Minibinder mutations against a DUF309 domain-containing protein

The target was a DUF309 domain-containing protein from Ignavibacteria.

Target sequence: MNFQDELLKGVALFNDHEFFQAHDVFEDIWMECKNEEKLFFQGMVQISVGCFHAISGNMRGANSQLEKGIEKLKKFSPLHRKIDLKSLIIDINVLSLEVKKQINDKVGIGYESFPKIKLNLS

Starting binder sequence: SKRARLDFYFDLIGVDPEEARLQPEPIEDFARAFAGARTLREQRAAYRPFFRFMDEFRARRRRRRR

Modelled complex:
């Protein structure tokens, strides 16, 4: 049971700010995977949806999903399936601070504020 | 469990109480479709249209408030 090719497809979509499509890919994997991998991919789905909400202006939904996603992904930090989770979690926390500032005063979040998923290809 | 998956999907969409008051029928339609869904694929099939509906509803509300 190797989902690495599909994971990389989801990563590419995420890094291109296609967050709804990225969550679809991670959810496809989630439906097929088992055990601890279900928790990991739930976290990836939540991060993707959180970023989707943030870019769409739903800051309460973004805040909620980013926090829940971080909680799940921390269990797999610092490295899982070649993904640098330590770096990703740091970047998501930075985004989450901006999202919280904008819950009641929405000015928008620029693409430069969104995390990129980095691969550790060692 | 099926109930945990329903809660997970509601969480993903993030419907707040005001939205629930304004859009009761789509929420009821989703809950009914999900209850009748027996497979993970059917459950996802109920979820996706509801997510898109709420996203479009929020986009329309933002345009009206400009």
């Amino acid at each position: 049971m190797n989902f690495q090719d599909e994971l990389l497809k989801g990563v590419a979509l995420f890094n291109d700010h296609e967050f709804f499509q990225a969550h679809d890919v991670f959810e496809d994997i989630w439906m097929e995977c088992k055990n601890e991998e279900k928790l990991f991919f739930q976290g990836m789905v939540q991060i993707s949806v959180g970023c989707f909400h943030a870019i769409s202006g739903n800051m309460r939904g973004a805040n909620s999903q980013l926090e829940k996603g971080i909680e799940k992904l921390k269990k797999f930090s610092p490295l899982h399936r070649k993904i640098d989770l330590k770096s990703l979690i740091i970047d998501i926390n930075v985004l989450s601070l901006e999202v919280k500032k904008q819950i009641n005063d929405k000015v928008g979040i620029g693409y430069e504020s969104f995390p990129k998923i980095k691969l550790n290809l060692s | 469990s099926k109930r945990a998956r329903l809660d997970f999907y509601f969480d993903l969409i993030g419907v707040d109480p005001e939205e629930a008051r304004l859009q009761p029928e789509p929420i009821e339609d989703f809950a009914r479709a999900f209850a009748g869904a027996r497979t993970l694929r059917e459950q996802r099939a109920a979820y996706r249209p509801f997510f898109r509906f709420m996203d479009e509803f929020r986009a329309r509300r933002r345009r009206r408030r400009r």

All structures and effects on binding below are computational judgments of a predicted interface, not measurements.

1. Y47N changed a tyrosine in binder helix 4 that hydrogen-bonded to target H23. The mutant underperformed the starting sequence badly in silico and could not be placed reliably on the target. Asparagine can form hydrogen bonds too, but it was probably too short to reach the histidine.

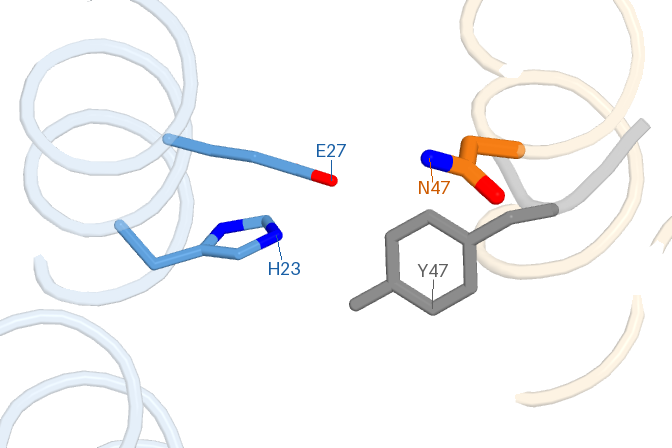
Y47N overlaid on the earlier pose, with the old side chain gray, the new one orange and target H23 and E27 blue. Only one of the repeated predictions is pictured each time, with dashes for its possible hydrogen bonds; only those that persist from model to model count as bonds in the text.

2. Y9T and R44I came together. Binder Y9, in helix 1, hydrogen-bonded to and lay against target E27, while R44, in helix 4, formed salt bridges with target D24, E27 and D28. Predicted affinity fell steeply, and no dependable complex emerged. Either mutation could have been responsible: threonine lacks tyrosine's reach, and isoleucine offers an acidic patch no charge.

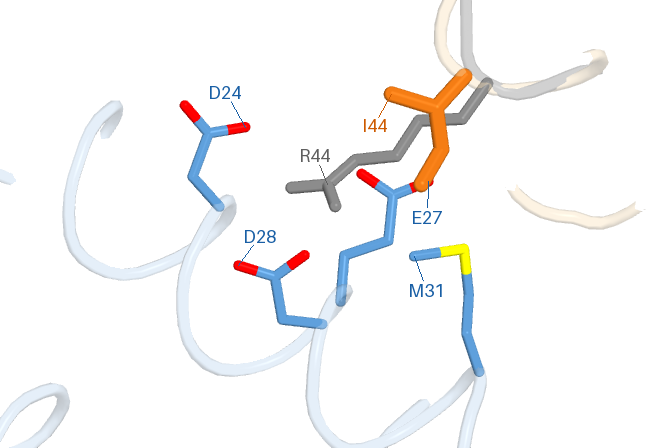
R44I overlaid on the earlier pose, beside target D24, E27, D28 and M31.

3. D11Y and R41W put aromatics at charged binder positions. D11 had a salt bridge to target K68 and a backbone hydrogen bond with Q65; R41 paired with target E32. The combination was predicted to impair binding severely. The binding mode became uncertain, perhaps because of lost charge pairing, added bulk or both.

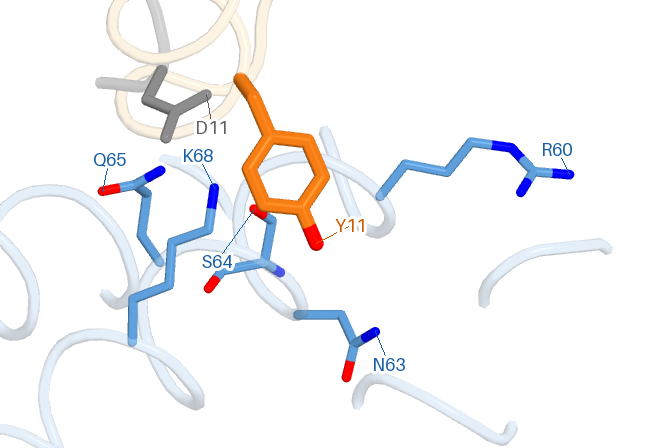
D11Y overlaid on the earlier pose, near target R60, N63, S64, Q65 and K68.

4. I13V trimmed a methyl group from a residue in binder helix 1 that only grazed target H53 and N58. Predicted affinity rose sharply, and this mutant became the parent sequence for what followed. Valine grazed the same residues, so the contacts did not explain the gain. The smaller side chain may have let the helix settle more comfortably.

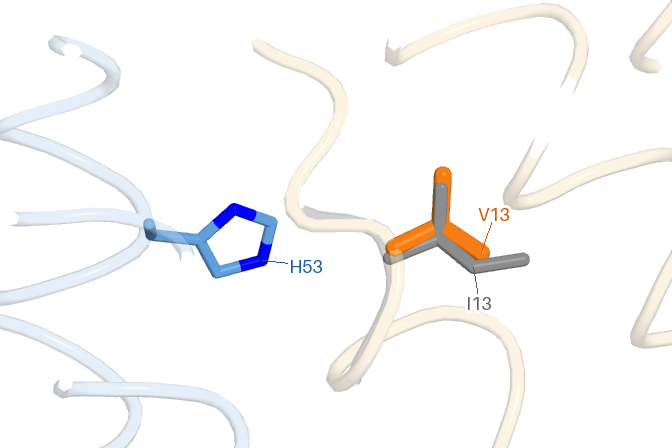
I13V next to target H53.

5. V13F enlarged that same binder residue, and F51Y added a hydroxyl to a helix 4 ring nestled against target F20, V49, F52 and H53. The mutant was expected to reduce affinity greatly, and its position on the target was unresolved. Crowding at position 13 or a polar group in a largely nonpolar pocket could each account for this.

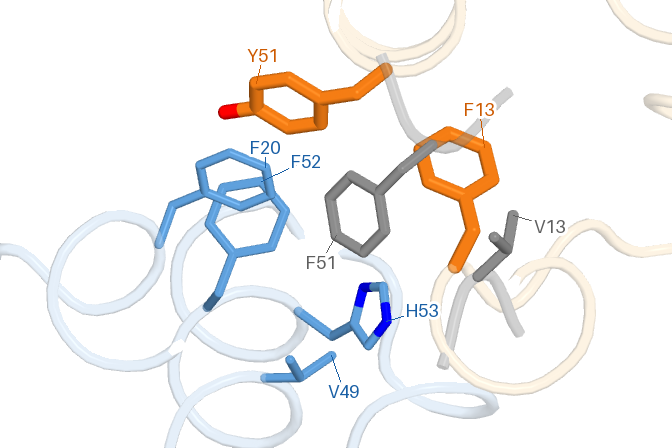
F51Y and V13F, with target F20, V49, F52 and H53.

6. R58H replaced an arginine in binder helix 4 that rested on the target's loop residue N58. In silico, it fell far short of the parent sequence. The histidine kept that contact and added a hydrogen bond to N58, as did the backbone of binder G14, but binder Y47 lost its bond to target H23. Local gains may have come at the cost of a poorer fit elsewhere.

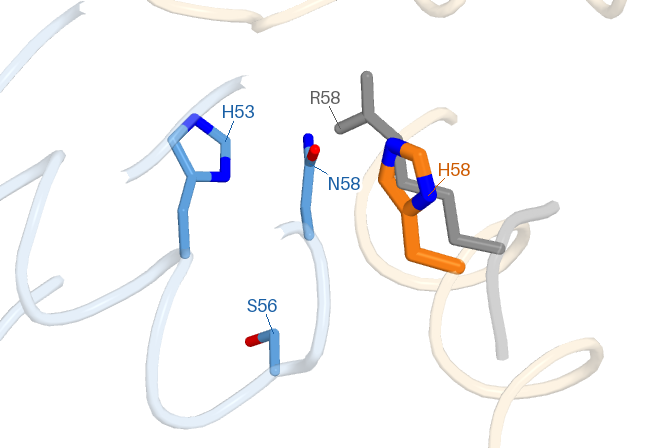
R58H near target H53, S56 and N58.

7. A31K altered a residue in binder helix 3 with no lasting target contact, and R41Q altered one that by now merely brushed target M31. The pair was predicted to improve binding, and both were carried forward. Q41 packed against the methionine, while binder K31 stayed off the interface. The closer packing may have helped, though an indirect effect of the lysine could not be excluded.

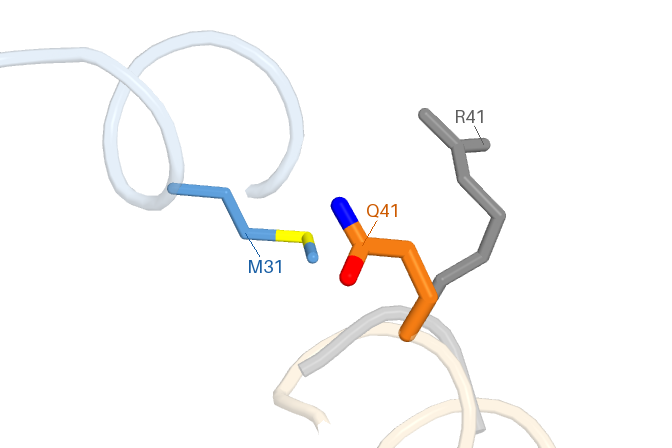
R41Q beside target M31.

8. Y9L and R48Q changed binder residues that engaged target acids, Y9 through its hydrogen bond to E27 and R48 through a salt bridge to D24. Predicted affinity dropped drastically, with no convincing placement of the binder. Leucine has no hydroxyl and glutamine no charge, so either probably left the acidic patch less well matched.

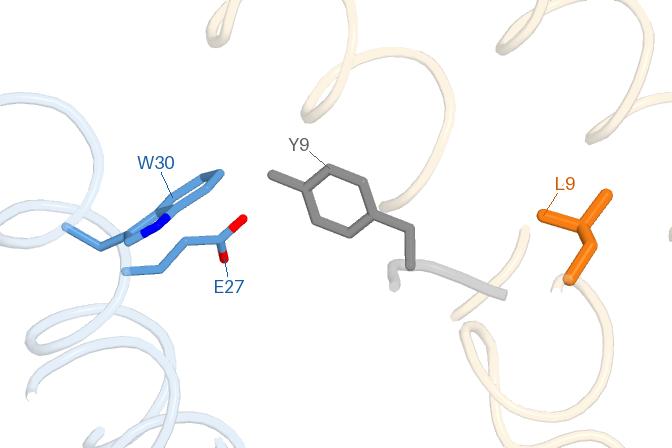
Y9L overlaid on the earlier pose, near target E27 and W30.

9. L12F and R44K were made together. Binder L12 sat on target V45, Q46 and V49, and R44 bridged target D24, E27 and D28 while lying against M31. The mutant underperformed by a wide margin in silico. F12 kept its backbone hydrogen bond with target H53 but lost Q46, and K44 lost M31 and the salt bridge to E27. The ring may have fitted the leucine's site poorly, but this mutant alone could not separate the mutations.

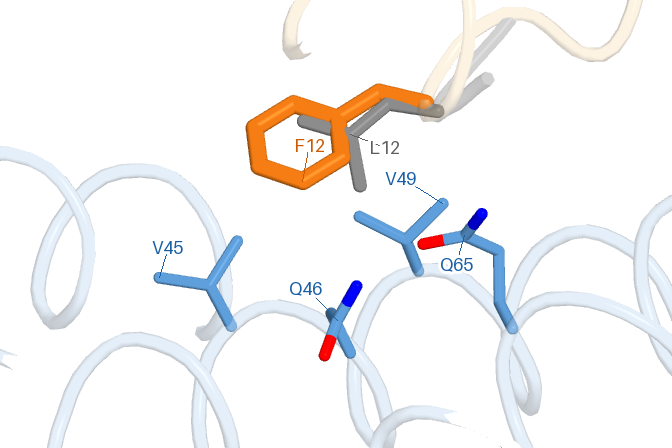
L12F among target V45, Q46, V49 and Q65.

10. D11T and R48K changed the binder's salt-bridge partners for target K68 and D24, respectively. They were expected to reduce affinity. K48 kept D24 and also reached target E27 and H23, whereas T11 retained only the backbone bond with target Q65. Losing the charge opposite K68 was a plausible cause, although the lysine may have contributed.

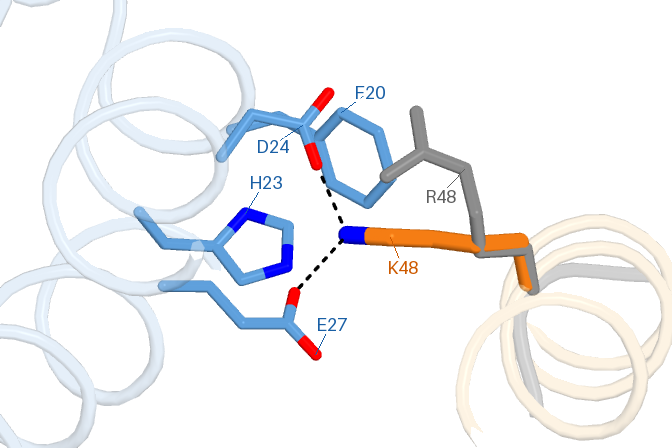
R48K with target F20, H23, D24 and E27.

11. Q41R restored arginine where the binder's glutamine lay against target M31, and Q43E added an acid at a helix 4 position with no persistent target contact. Binding was predicted to be heavily impaired. R41 only skimmed target M31 and E32, and E43 stayed out of contact. Looser packing, or extra negative charge on the helix facing the target's acids, may have mattered.

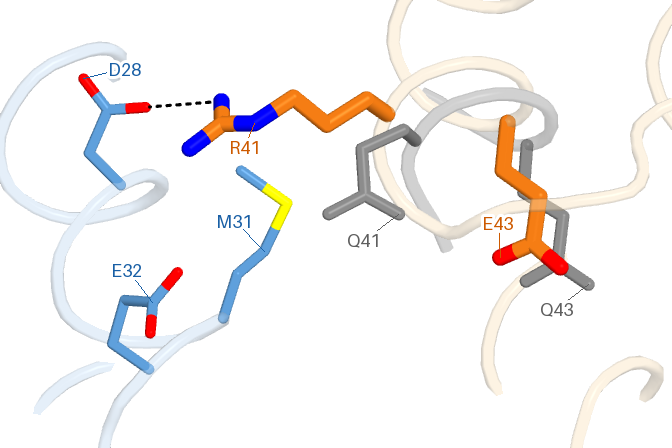
Q41R and Q43E, with target D28, M31 and E32.

12. F8A removed a ring in binder helix 1 that covered target Q42, V45 and Q46. R62Q replaced an arginine that hydrogen-bonded to the backbone of target S56. Predicted affinity plunged, and the complex could not be modelled with confidence. Alanine would leave much of the ring's site empty, though the shorter reach of glutamine could also have hurt.

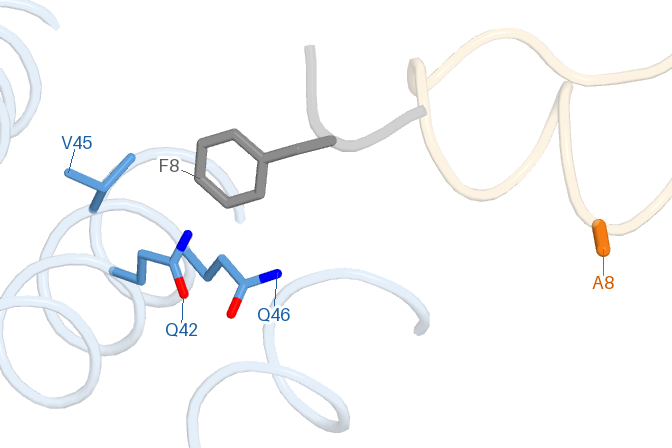
F8A overlaid on the earlier pose, facing target Q42, V45 and Q46.

13. D11Y was paired with L40E. Binder D11 bound target Q65 and K68, and L40, in helix 4, leaned on target M31. This mutant underperformed severely in silico and had no well-defined binding mode. Tyrosine removed the charge opposite K68, and glutamate brought a negative charge toward the target's acidic patch; either was a likely liability.

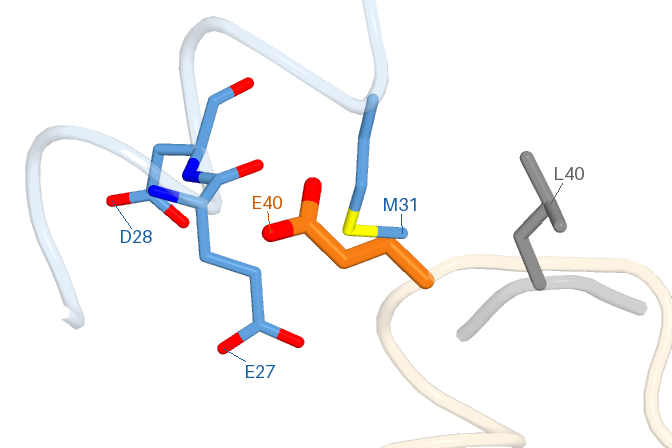
L40E overlaid on the earlier pose, near target E27, D28 and M31.

14. R44K was combined with R52L. Binder R44 engaged target D24, E27, D28 and M31, while R52, also in helix 4, had no stable target contact. The mutant was expected to enhance affinity and became the parent sequence. L52 packed on target F20, and K44 kept its salt bridges to D24 and D28, though not to E27. Binder D11 gained a hydrogen bond to target Q65, and Q41 one to D28. The new nonpolar contact may have driven the gain, and the tolerance of lysine here pointed to L12F as the likelier problem in mutant 9.

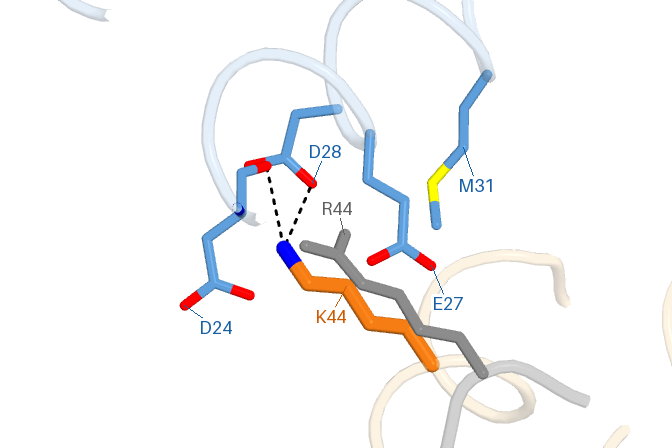
R44K beside target D24, E27, D28 and M31.

15. F8M and D11E both lay in binder helix 1, where F8 covered target Q42, V45 and Q46, and D11 held target Q65 and K68. Predicted affinity fell. M8 left the ring's site for target W30. E11 kept the salt bridge and backbone bond but lost the side-chain bond to Q65 and the packing on K68. Similar chemistry apparently did not make up for a changed shape at one or both positions.

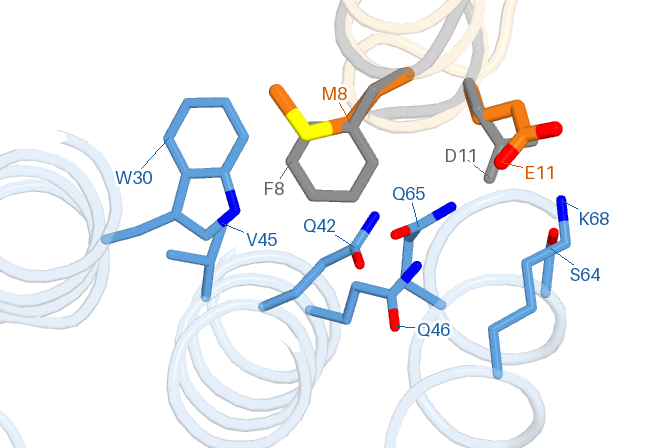
D11E and F8M, with target W30, Q42, V45, Q46, S64, Q65 and K68.

16. Y9F removed the binder hydroxyl that bonded to target E27, while D11E lengthened the acid facing target Q65 and K68. The mutant was predicted to impair binding. F9 spread over target E27, W30 and M31. E11 traded its side-chain bond to Q65 for one to target Q46, which binder L12 no longer touched. The added packing may not have repaid the missing hydroxyl, or the longer acid may have disturbed its neighbour.

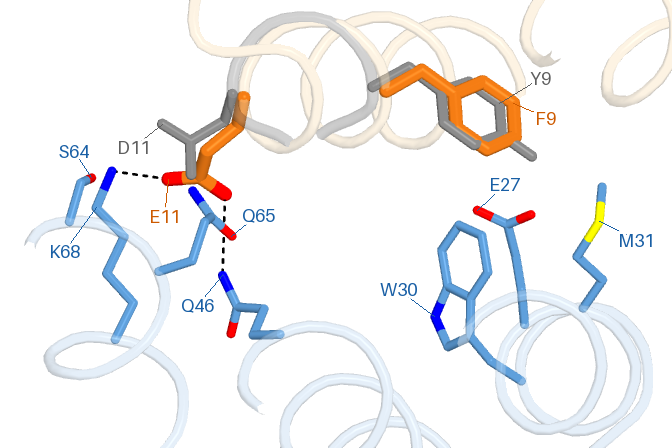
D11E and Y9F, with target E27, W30, M31, Q46, S64, Q65 and K68.

17. Y9R and L40E introduced charges where the binder had touched target E27 and M31, respectively. A large reduction in affinity was expected. R9 formed a salt bridge with E27 but lacked the ring's packing. E40 sat near the like-charged target E18, and binder positions 40, 41 and 44 all lost M31. Repulsion and lost packing probably outweighed the new salt bridge.

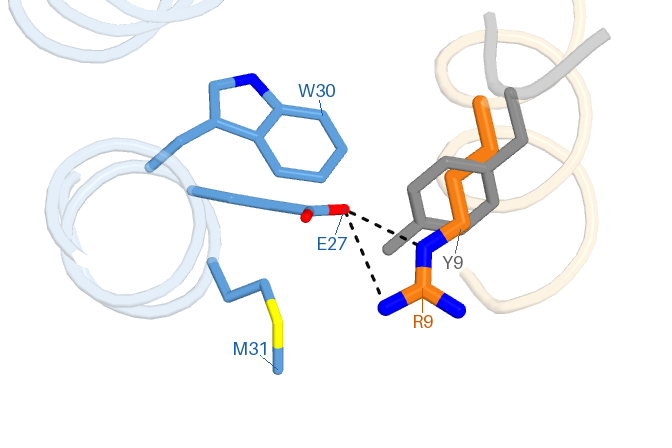
Y9R near target E27, W30 and M31.

18. A45D, in binder helix 4, and R66Q, at its C-terminus, changed residues with no sustained target contact. Predicted affinity was essentially unchanged, and the parent sequence was kept. Neither new side chain engaged the target. Binder Q41 let go of target D28 and M31, and K44 of M31, suggesting that those contacts were not essential.

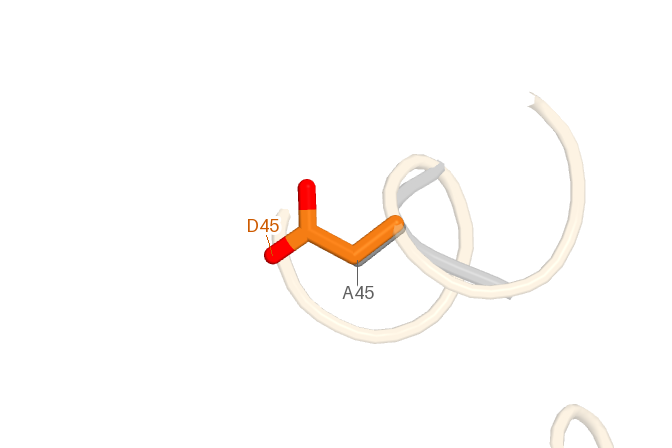
A45D, with no target residue close enough to be drawn.

19. L12Q made the binder residue on target V45, Q46 and V49 polar, and L40I reshaped the one on target M31. The mutant greatly underperformed in silico. I40 still touched M31, but Q12 kept only its backbone bond with target H53, and binder F8 lost Q46. A polar amide was probably a poor match for the valines, making L12Q the stronger suspect.

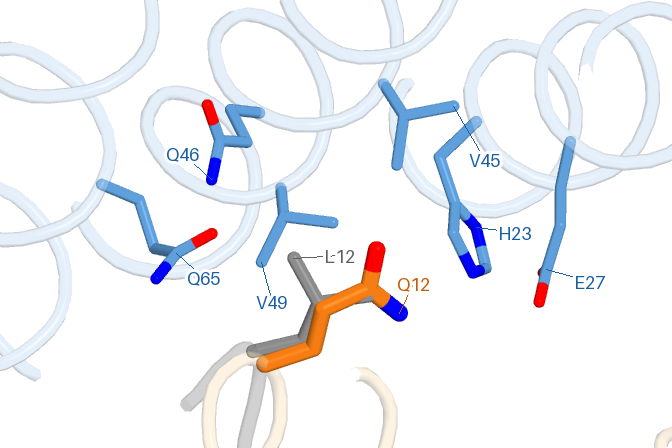
L12Q with target H23, E27, V45, Q46, V49 and Q65.

The best design overall was mutant 14, carrying I13V, A31K, R41Q, R44K and R52L. Its interface was confidently modelled, and its predicted affinity was far above that of the starting sequence.

Final binder sequence: SKRARLDFYFDLVGVDPEEARLQPEPIEDFKRAFAGARTLQEQKAAYRPFFLFMDEFRARRRRRRR

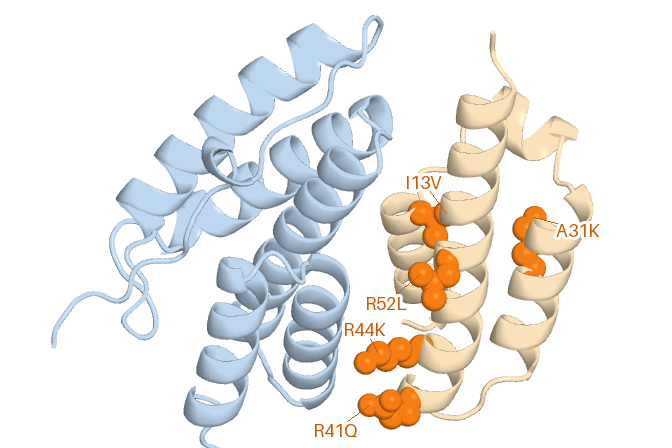
The final complex, with the target pale blue, the binder pale orange and side chains that differ from the start as orange spheres.

The predictions favored nonpolar side chains from binder helices 1 and 4: F8 and L12 over the target surface around V45, F51 and L52 around target F20, and L40 on target M31. The target's acidic patch of D24, E27 and D28 was best met by positive charges at binder positions 44 and 48 and a tyrosine at 9. Elsewhere they favored the binder's short acid D11 opposite target K68, and R62 reaching the backbone of target S56. Most of these preferences were inferred from paired mutations. The clearest evidence, from single mutations, favored binder Y47 opposite target H23, valine over isoleucine at 13, and arginine over histidine at 58.

The predictions argued against extra bulk at binder positions 11 to 13, polar groups at 12 or 51, a smaller side chain at 8 or 47, and an acid at 40. A new hydrogen bond or salt bridge did not by itself make a better design when established contacts were lost along the way.